# Mutating a minibinder against a DUF6593 protein

The target is a DUF6593 domain-containing protein from Agaricales.

Target sequence: MEAYFDNKNNVLNAHIRTSYDDSVLYTVKSTSGFRGPRITILEDANPVLGQGSNRIVGAIHWKEKVFEVNGHRKPLAEIKRREGRIMHTTRYWRWGKERKEYEIRFDDDEWKATTDHGMSISARFEVSLRPHLFGKSKPPKFHLTTDTLEADEVFMILAFIYCEVKRQNRTNSGPTEGISAW

Starting binder: GLITEEEYLSWVDEDVPNPEARAAAKRLVRRWFPRLRAREARGEEVDDDDEDEIEEQLRRLLRRYEQ

The two are predicted to dock like this:
Amino acid sequence: MEAYFDNKNNVLNAHIRTSYDDSVLYTVKSTSGFRGPRITILEDANPVLGQGSNRIVGAIHWKEKVFEVNGHRKPLAEIKRREGRIMHTTRYWRWGKERKEYEIRFDDDEWKATTDHGMSISARFEVSLRPHLFGKSKPPKFHLTTDTLEADEVFMILAFIYCEVKRQNRTNSGPTEGISAW
Amino acid sequence: GLITEEEYLSWVDEDVPNPEARAAAKRLVRRWFPRLRAREARGEEVDDDDEDEIEEQLRRLLRRYEQ
């Protein structure tokens, strides 16, 4: 499945649309606090039974460091782990013990979620590419394999949003030096 | 748990060969951890995202001393 964020500059307040026909799959809404986002909500734009209102399927509680997926709350300490040494760490994400564990890494303007020691790509998140001199930046776009779509769709969307927001905060902390870190 | 201040200082001593860069990196580590401890004392959760932040700041600092 391929989808994109219709707000090029802000994944925290956007619609997620299918690339097939531009239909809205999810709405991403966020509240802000003094130190950045406080809560990010992922709403299903097409809830079952035609209720006319959106349904919350996921959330990120940024201060509390909690993910909600389909009404289940888990702290990040339970779903994310670190491996490696100082300055050379790898981050692994897993919603539950029965689920696949994903290595999520950033390279070449893209987040990749992989299994099998990097050999199987389960999901990709292409962030806004640097515009050409005469071009416009592309909207952030993600790709999920069929297996990932069926098992971990909401979890993966939240993980990608989380990772990208944290990366932008790290790279934008100094005016000039933040630009060179990209 | 999280990597400690002393672990970062030891890493700087072992892996940063330039004496000026080493001194600057140690000052960064020593200023960063009291702020982290103050956040912890206020009840704020501290985790490996905070490690990503100090490691990014160290990378930027050390890059300034490369030719």
């Amino acid at each position: 499945m391929e989808a994109y964020f219709d707000n090029k500059n802000n994944v925290l307040n956007a619609h997620i649309r299918t690339s097939y026909d531009d239909s809205v799959l999810y709405t991403v809404k966020s509240t802000s606090g003094f130190r950045g986002p406080r809560i990010t909500i992922l709403e299903d734009a097409n809830p079952v039974l035609g209720q006319g209102s959106n349904r919350i399927v996921g959330a990120i509680h940024w201060k509390e460091k909690v993910f909600e997926v389909n009404g289940h709350r888990k702290p990040l300490a339970e779903i994310k782990r670190r491996e490696g040494r100082i300055m050379h760490t790898t981050r692994y994400w897993r919603w539950g013990k029965e689920r696949k564990e994903y290595e999520i890494r950033f390279d070449d303007d893209e987040w990749k979620a992989t299994t099998d020691h990097g050999m199987s790509i389960s999901a990709r998140f292409e962030v806004s590419l640097r515009p050409h001199l005469f071009g416009k930046s592309k909207p952030p776009k993600f790709h999920l394999t069929t297996d990932t779509l069926e098992a971990d769709e909401v979890f993966m969307i939240l993980a990608f949003i989380y990772c990208e927001v944290k990366r932008q905060n790290r790279t934008n902390s100094g005016p000039t030096e933040g630009i060179s870190a990209w | 748990g999280l990597i400690t201040e002393e672990e970062y200082l030891s890493w700087v001593d072992e892996d940063v060969p330039n004496p000026e860069a080493r001194a600057a990196a140690k000052r960064l580590v020593r200023r960063w951890f009291p702020r982290l401890r103050a956040r912890e004392a206020r009840g704020e959760e501290v985790d490996d995202d905070d490690e990503d932040e100090i490691e990014e700041q160290l990378r930027r600092l050390l890059r300034r001393y490369e030719q």

Every structure and binding outcome here is computed, and none is measured.

## D48A+R64Y

Is D48A+R64Y harmful or helpful to the complex? Harmful, by prediction, so the starting binder remains the template, the best design so far. Ala48 keeps a backbone hydrogen bond but loses Asp48's salt bridges to target Lys80 and Arg91. That is the likelier cause, since binder position 64 makes no lasting contact either way.

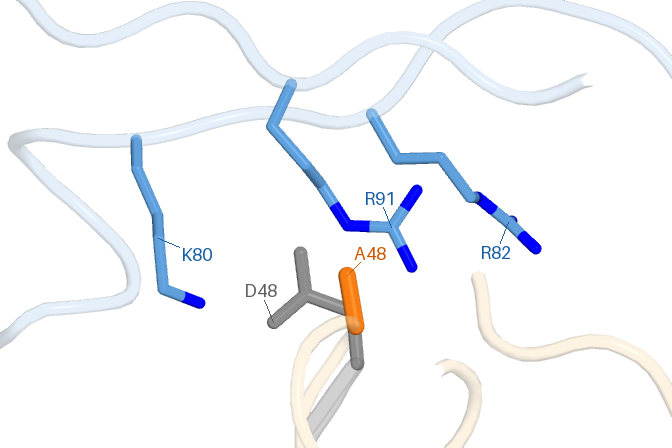
D48A beside target Lys80, Arg82 and Arg91, with the old side chain gray, the new one orange and target residues blue. In every panel, a dashed line is a polar contact in that particular model; the text counts only contacts that most of the models share.

## E53D

Any binding benefit from E53D? No predicted benefit or harm, so the template stays. The shorter Asp53 rests against target Arg170, which Glu53 only grazes, but the binder shifts and its Arg60 loses a hydrogen bond to that residue's backbone.

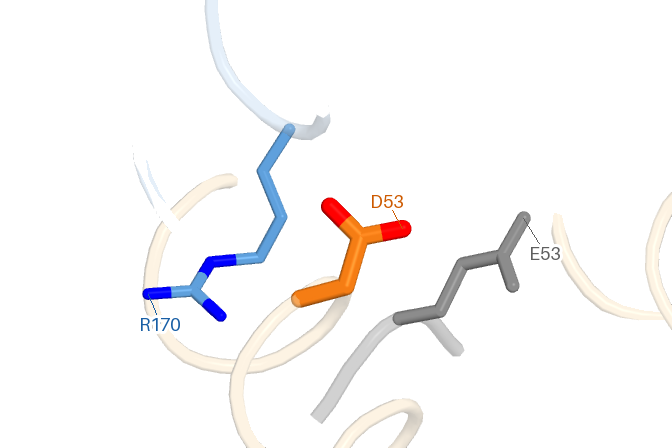
E53D beside target Arg170.

## R59T

Would R59T mature affinity? No, it erodes predicted affinity. Binder Arg59 lies against target Met87 and hydrogen-bonds to its backbone. Threonine may be too short for this, though the candidate has no reliable pose to confirm it.

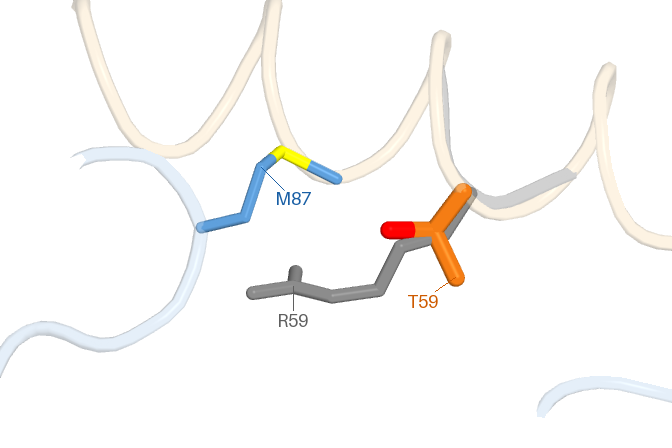
R59T overlaid on the template's pose, near target Met87.

## I3P+R35E+E53D+Q57H

Would you expect I3P+R35E+E53D+Q57H to destabilise the complex? No, it is predicted to stabilise it, and this candidate becomes the template. In a shifted pose, Asp53 forms a salt bridge with target Arg170, which His57 also brushes. Pro3 keeps the contact with target Ile86 but leaves Arg82, and Glu35 has no regular partner. E53D alone is neutral, so no single mutation earns the credit.

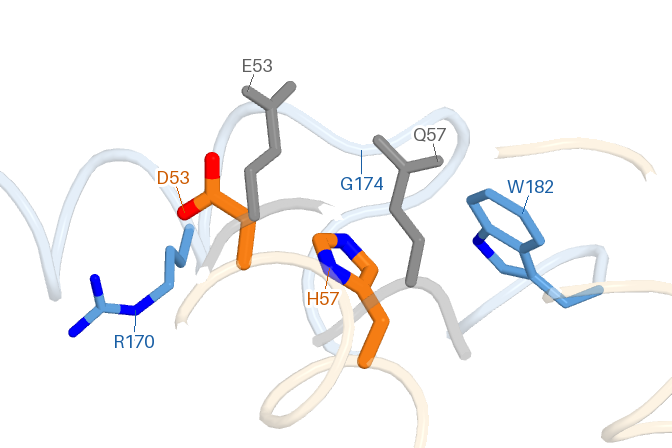
Q57H and E53D with target Arg170, Gly174 and Trp182.

## D47A+D53G+E56Q+L58Y

Is D47A+D53G+E56Q+L58Y better, worse or the same as the template? Far worse in predicted binding, with no dependable pose. The replaced residues supply salt bridges to target Lys65 and Arg170 and packing against Met87. Removing acids plausibly weakens attraction to this basic surface, and glycine may loosen the binder's third helix.

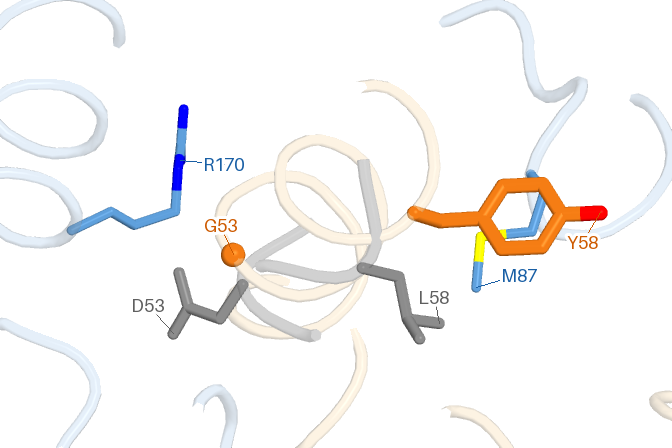
L58Y and D53G with target Met87 and Arg170.

## E56F

True or false: would E56F cost some binding? False; it gains predicted binding and joins the template. Glu56 touches target Arg170, whereas Phe56 covers Thr171 too, probably because the ring offers a broader packing surface. Binder Arg60 moves its hydrogen bonding from the target backbone at Arg170 to Thr171 and Ser173.

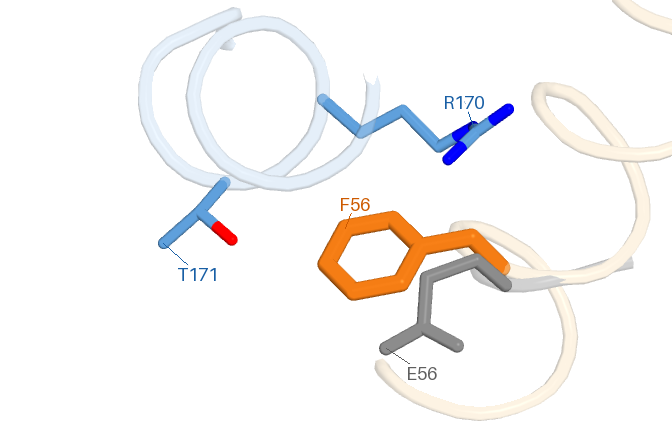
E56F beside target Arg170 and Thr171.

## E51L+I54L+F56E+H57Q

Does E51L+I54L+F56E+H57Q help or harm the complex? It harms the modelled complex. Leu51 gives up salt bridges to target Arg82 and Arg91, and Glu56 loses most of the ring's packing. Gln57 adds a hydrogen bond to the target's Ser173 backbone, apparently too little to compensate. Binder position 54 stays out of regular contact.

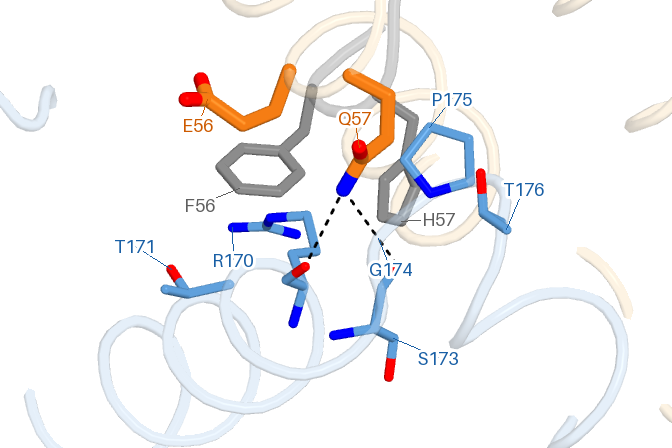
H57Q and F56E near target Arg170, Thr171, Ser173 and Pro175.

## R59F

Does R59F bring any binding benefit? None; it is a predicted liability. Phe59 still meets target Met87 but cannot hydrogen-bond to its backbone, and binder Arg60 loses its bond to target Ser173. Packing alone seems insufficient at this position.

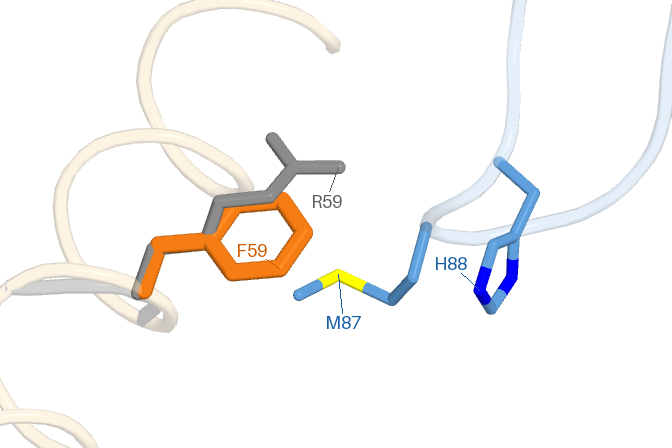
R59F beside target Met87 and His88.

## D49Y

Would D49Y count as affinity-maturing? No, computed affinity falls sharply. Binder Asp49 forms salt bridges with target Lys65, Lys80 and Lys166 and a hydrogen bond with Tyr162. Tyrosine trades these for packing, including against target Trp93, and the pose moves. This lysine cluster appears to need charge more than bulk.

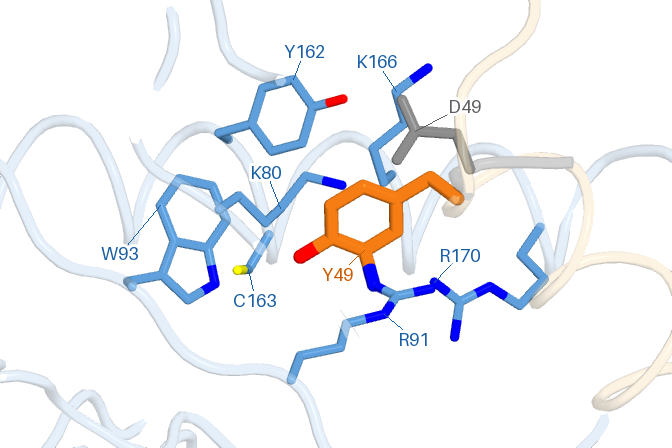
D49Y among target Lys80, Arg91, Trp93, Tyr162 and Lys166.

## D47A+D53G

Should D47A+D53G be expected to destabilise the complex? Yes, the predicted loss is large. Salt bridges to target Lys65 and Arg170 disappear, the binder repositions, and its Asp48 and Asp49 also lose interactions. The removed acids may help hold their neighbours in place, though their separate contributions are unresolved.

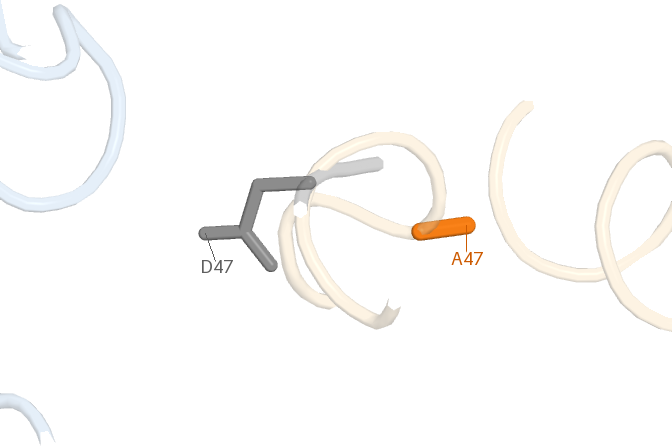
D47A with the old binder overlaid on the new pose and no target residue close enough to draw.

## P3T+D47E+L58A+R59A

How does P3T+D47E+L58A+R59A compare with the template? Its predicted binding is far worse, and it cannot be placed reliably. The alanines remove side chains that hold target Met87, a plausible cause. However, the other mutations alter the partners of target Ile86 and Lys65, and may also matter.

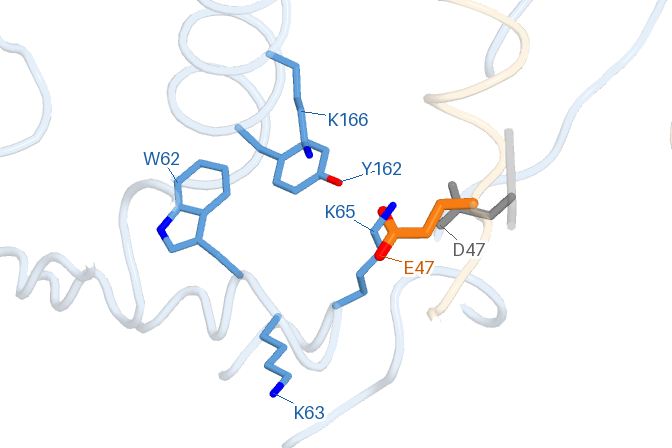
D47E overlaid on the template's pose, near target Lys63, Lys65 and Tyr162.

## H57W

Is it true that H57W costs binding? No; predicted binding is retained, and the template keeps His57. Histidine sits against target Pro175, while tryptophan also reaches Gly174 and Gly178 and hydrogen-bonds to the target backbone at Arg170 and Ser173. The contacts do not explain why this brings no gain.

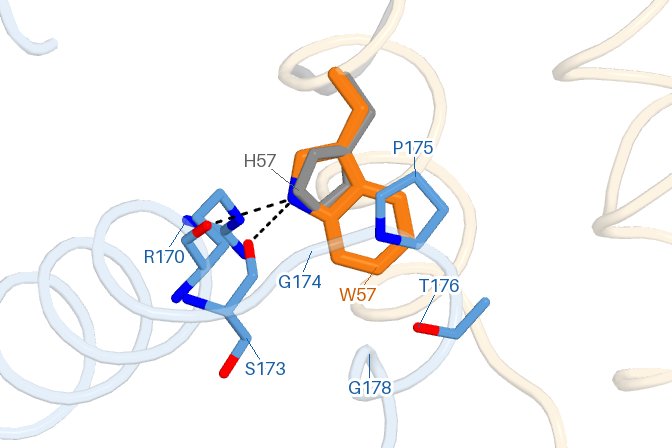
H57W with target Arg170, Ser173, Gly174, Pro175 and Gly178.

## E55F

Is E55F helpful or harmful? Very harmful, by prediction. Glu55 contacts target Met87 and hydrogen-bonds to its backbone; Phe55 instead lies against target Arg82, Arg85 and Ile86. The pose changes, and binder Pro3, Tyr8 and Trp11 all leave target Ile86. New salt bridges to target Arg85 apparently cannot replace the original fit.

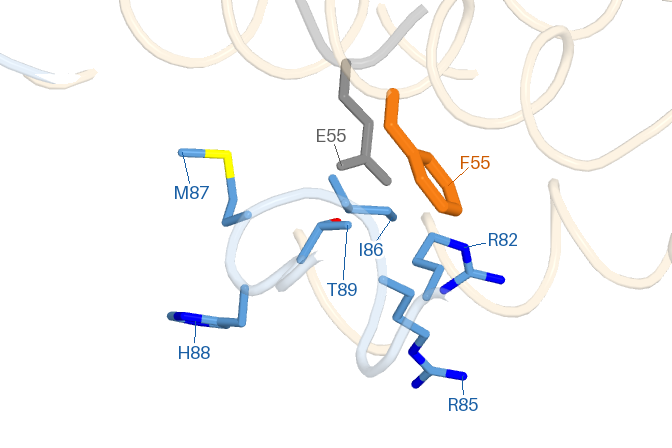
E55F near target Arg82, Arg85, Ile86 and Met87.

## R27E+R31E+D53N+E55M

Is there a binding benefit from R27E+R31E+D53N+E55M? None; it is a major predicted liability. Asn53 exchanges the salt bridge to target Arg170 for a hydrogen bond to the Pro175 backbone. Met55 still touches target Met87 but loses the hydrogen bond. Reversing the charges at binder positions 27 and 31 removes contacts with target Trp182 and Gly178. Any of these could contribute.

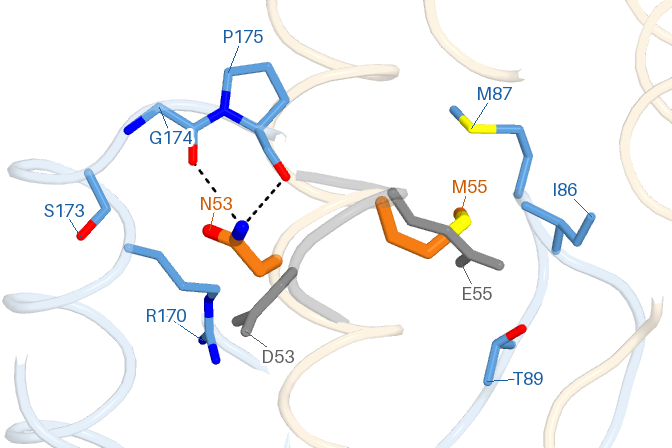
D53N and E55M with target Ile86, Met87, Arg170 and Pro175.

## D48Y+E51L+R59D+R60K

Does D48Y+E51L+R59D+R60K mature affinity? No, it greatly erodes predicted affinity. Tyr48 and Leu51 forfeit salt bridges to the target's Lys80, Arg82 and Arg91 patch, while Asp59 and Lys60 lose hydrogen bonds to the target backbone. The pose shifts, perhaps because anchors along the third helix weaken together.

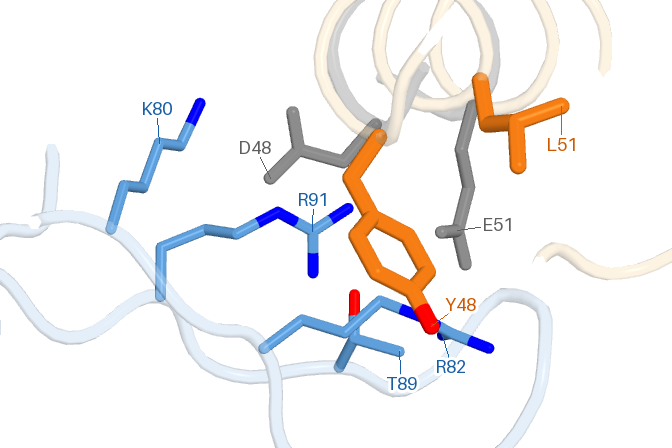
D48Y and E51L with target Lys80, Arg82, Thr89 and Arg91.

## E51L

Would you expect E51L alone to destabilise the complex? Yes, the modelled complex is less stable. Leu51 only skims target Arg82, whereas Glu51 pairs with both Arg82 and Arg91. Isolating this mutation suggests that the negative charge here is useful in itself.

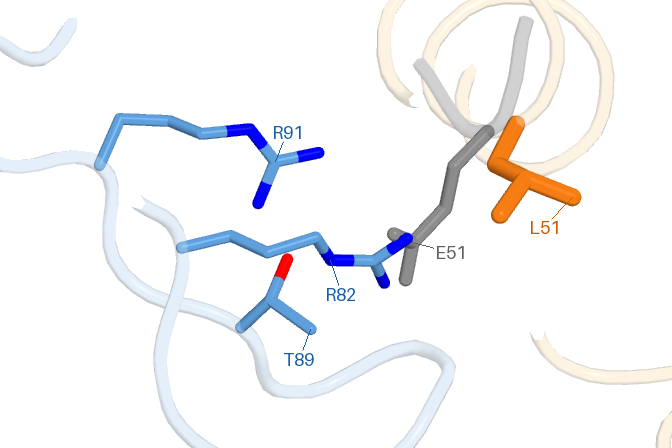
E51L beside target Arg82, Thr89 and Arg91.

## H57E

Does H57E bind better, worse or the same as the template? Worse, by prediction. Glu57 loses the packing against target Pro175 and merely grazes Gly174, while binder Arg60 loses its hydrogen bonds to the target backbone. Since tryptophan is tolerated, a ring may suit this proline better than an acid does.

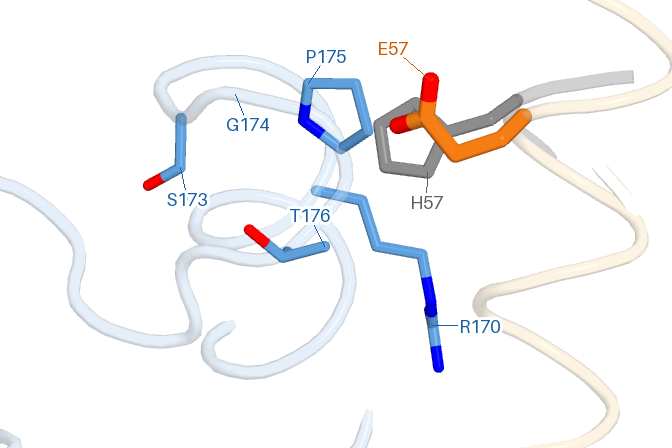
H57E near target Ser173, Gly174 and Pro175.

## W32M+E45I

True or false: does W32M+E45I sacrifice binding? False; predicted binding improves, and this candidate becomes the template. Neither old side chain has a persistent contact. Met32 now meets target Pro175, and Ile45 lies against target Glu64 and Lys65, although binder Asp49 loses its salt bridge to target Lys166. Added nonpolar packing may explain the gain, through either mutation or both.

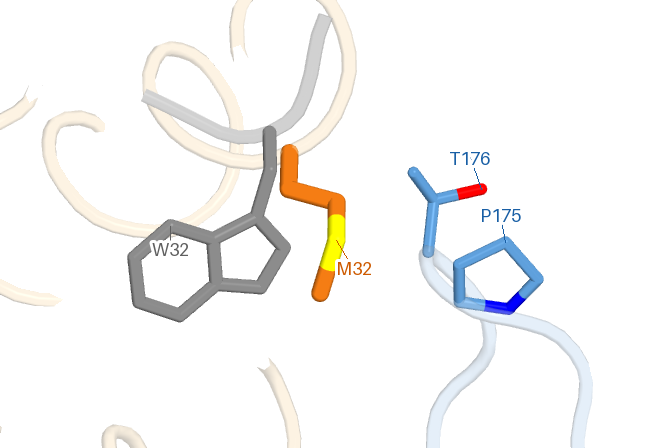
W32M beside target Pro175 and Thr176.

## I3P+W32M+R35E+E45I+E53D+E56F+Q57H

These mutations together give the best design overall, predicted to bind far better than the start, with a confidently modelled interface.

Final binder: GLPTEEEYLSWVDEDVPNPEARAAAKRLVRRMFPELRAREARGEIVDDDDEDDIEFHLRRLLRRYEQ

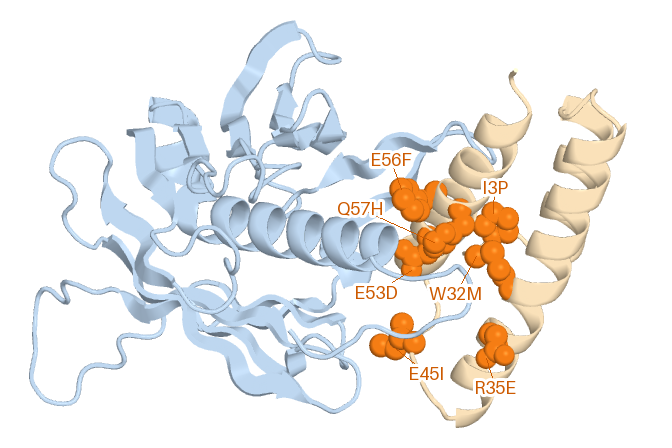
The final complex, with the target pale blue, the binder pale orange and side chains that differ from the start as orange spheres.

## What does this target want from a binder?

The predictions favor an acidic stretch leading into and along the binder's third helix. Asp47, Asp48, Asp49, Glu51, Asp52 and Asp53 complement the target's Lys65, Lys80, Arg82, Arg91 and Arg170. Single mutations support the acids at positions 49 and 51 most directly.

At the target's Ile86 and Met87 loop, they favor packing combined with hydrogen bonds. Binder Pro3, Tyr8, Trp11 and Leu58 provide nonpolar surface, while the long polar side chains of Glu55 and Arg59 reach the loop's backbone.

Elsewhere, they favor phenylalanine at binder position 56, against target Arg170 and Thr171, and a ring over an acid at position 57, near target Pro175. Binder Met32 and Ile45 help as a pair.

They argue against exchanging salt bridges or hydrogen bonds to the target backbone for hydrophobic bulk, and against trimming the side chains that make them. New contacts alone do not ensure stronger predicted binding; added packing fares best where it replaces a residue that makes no such polar bond.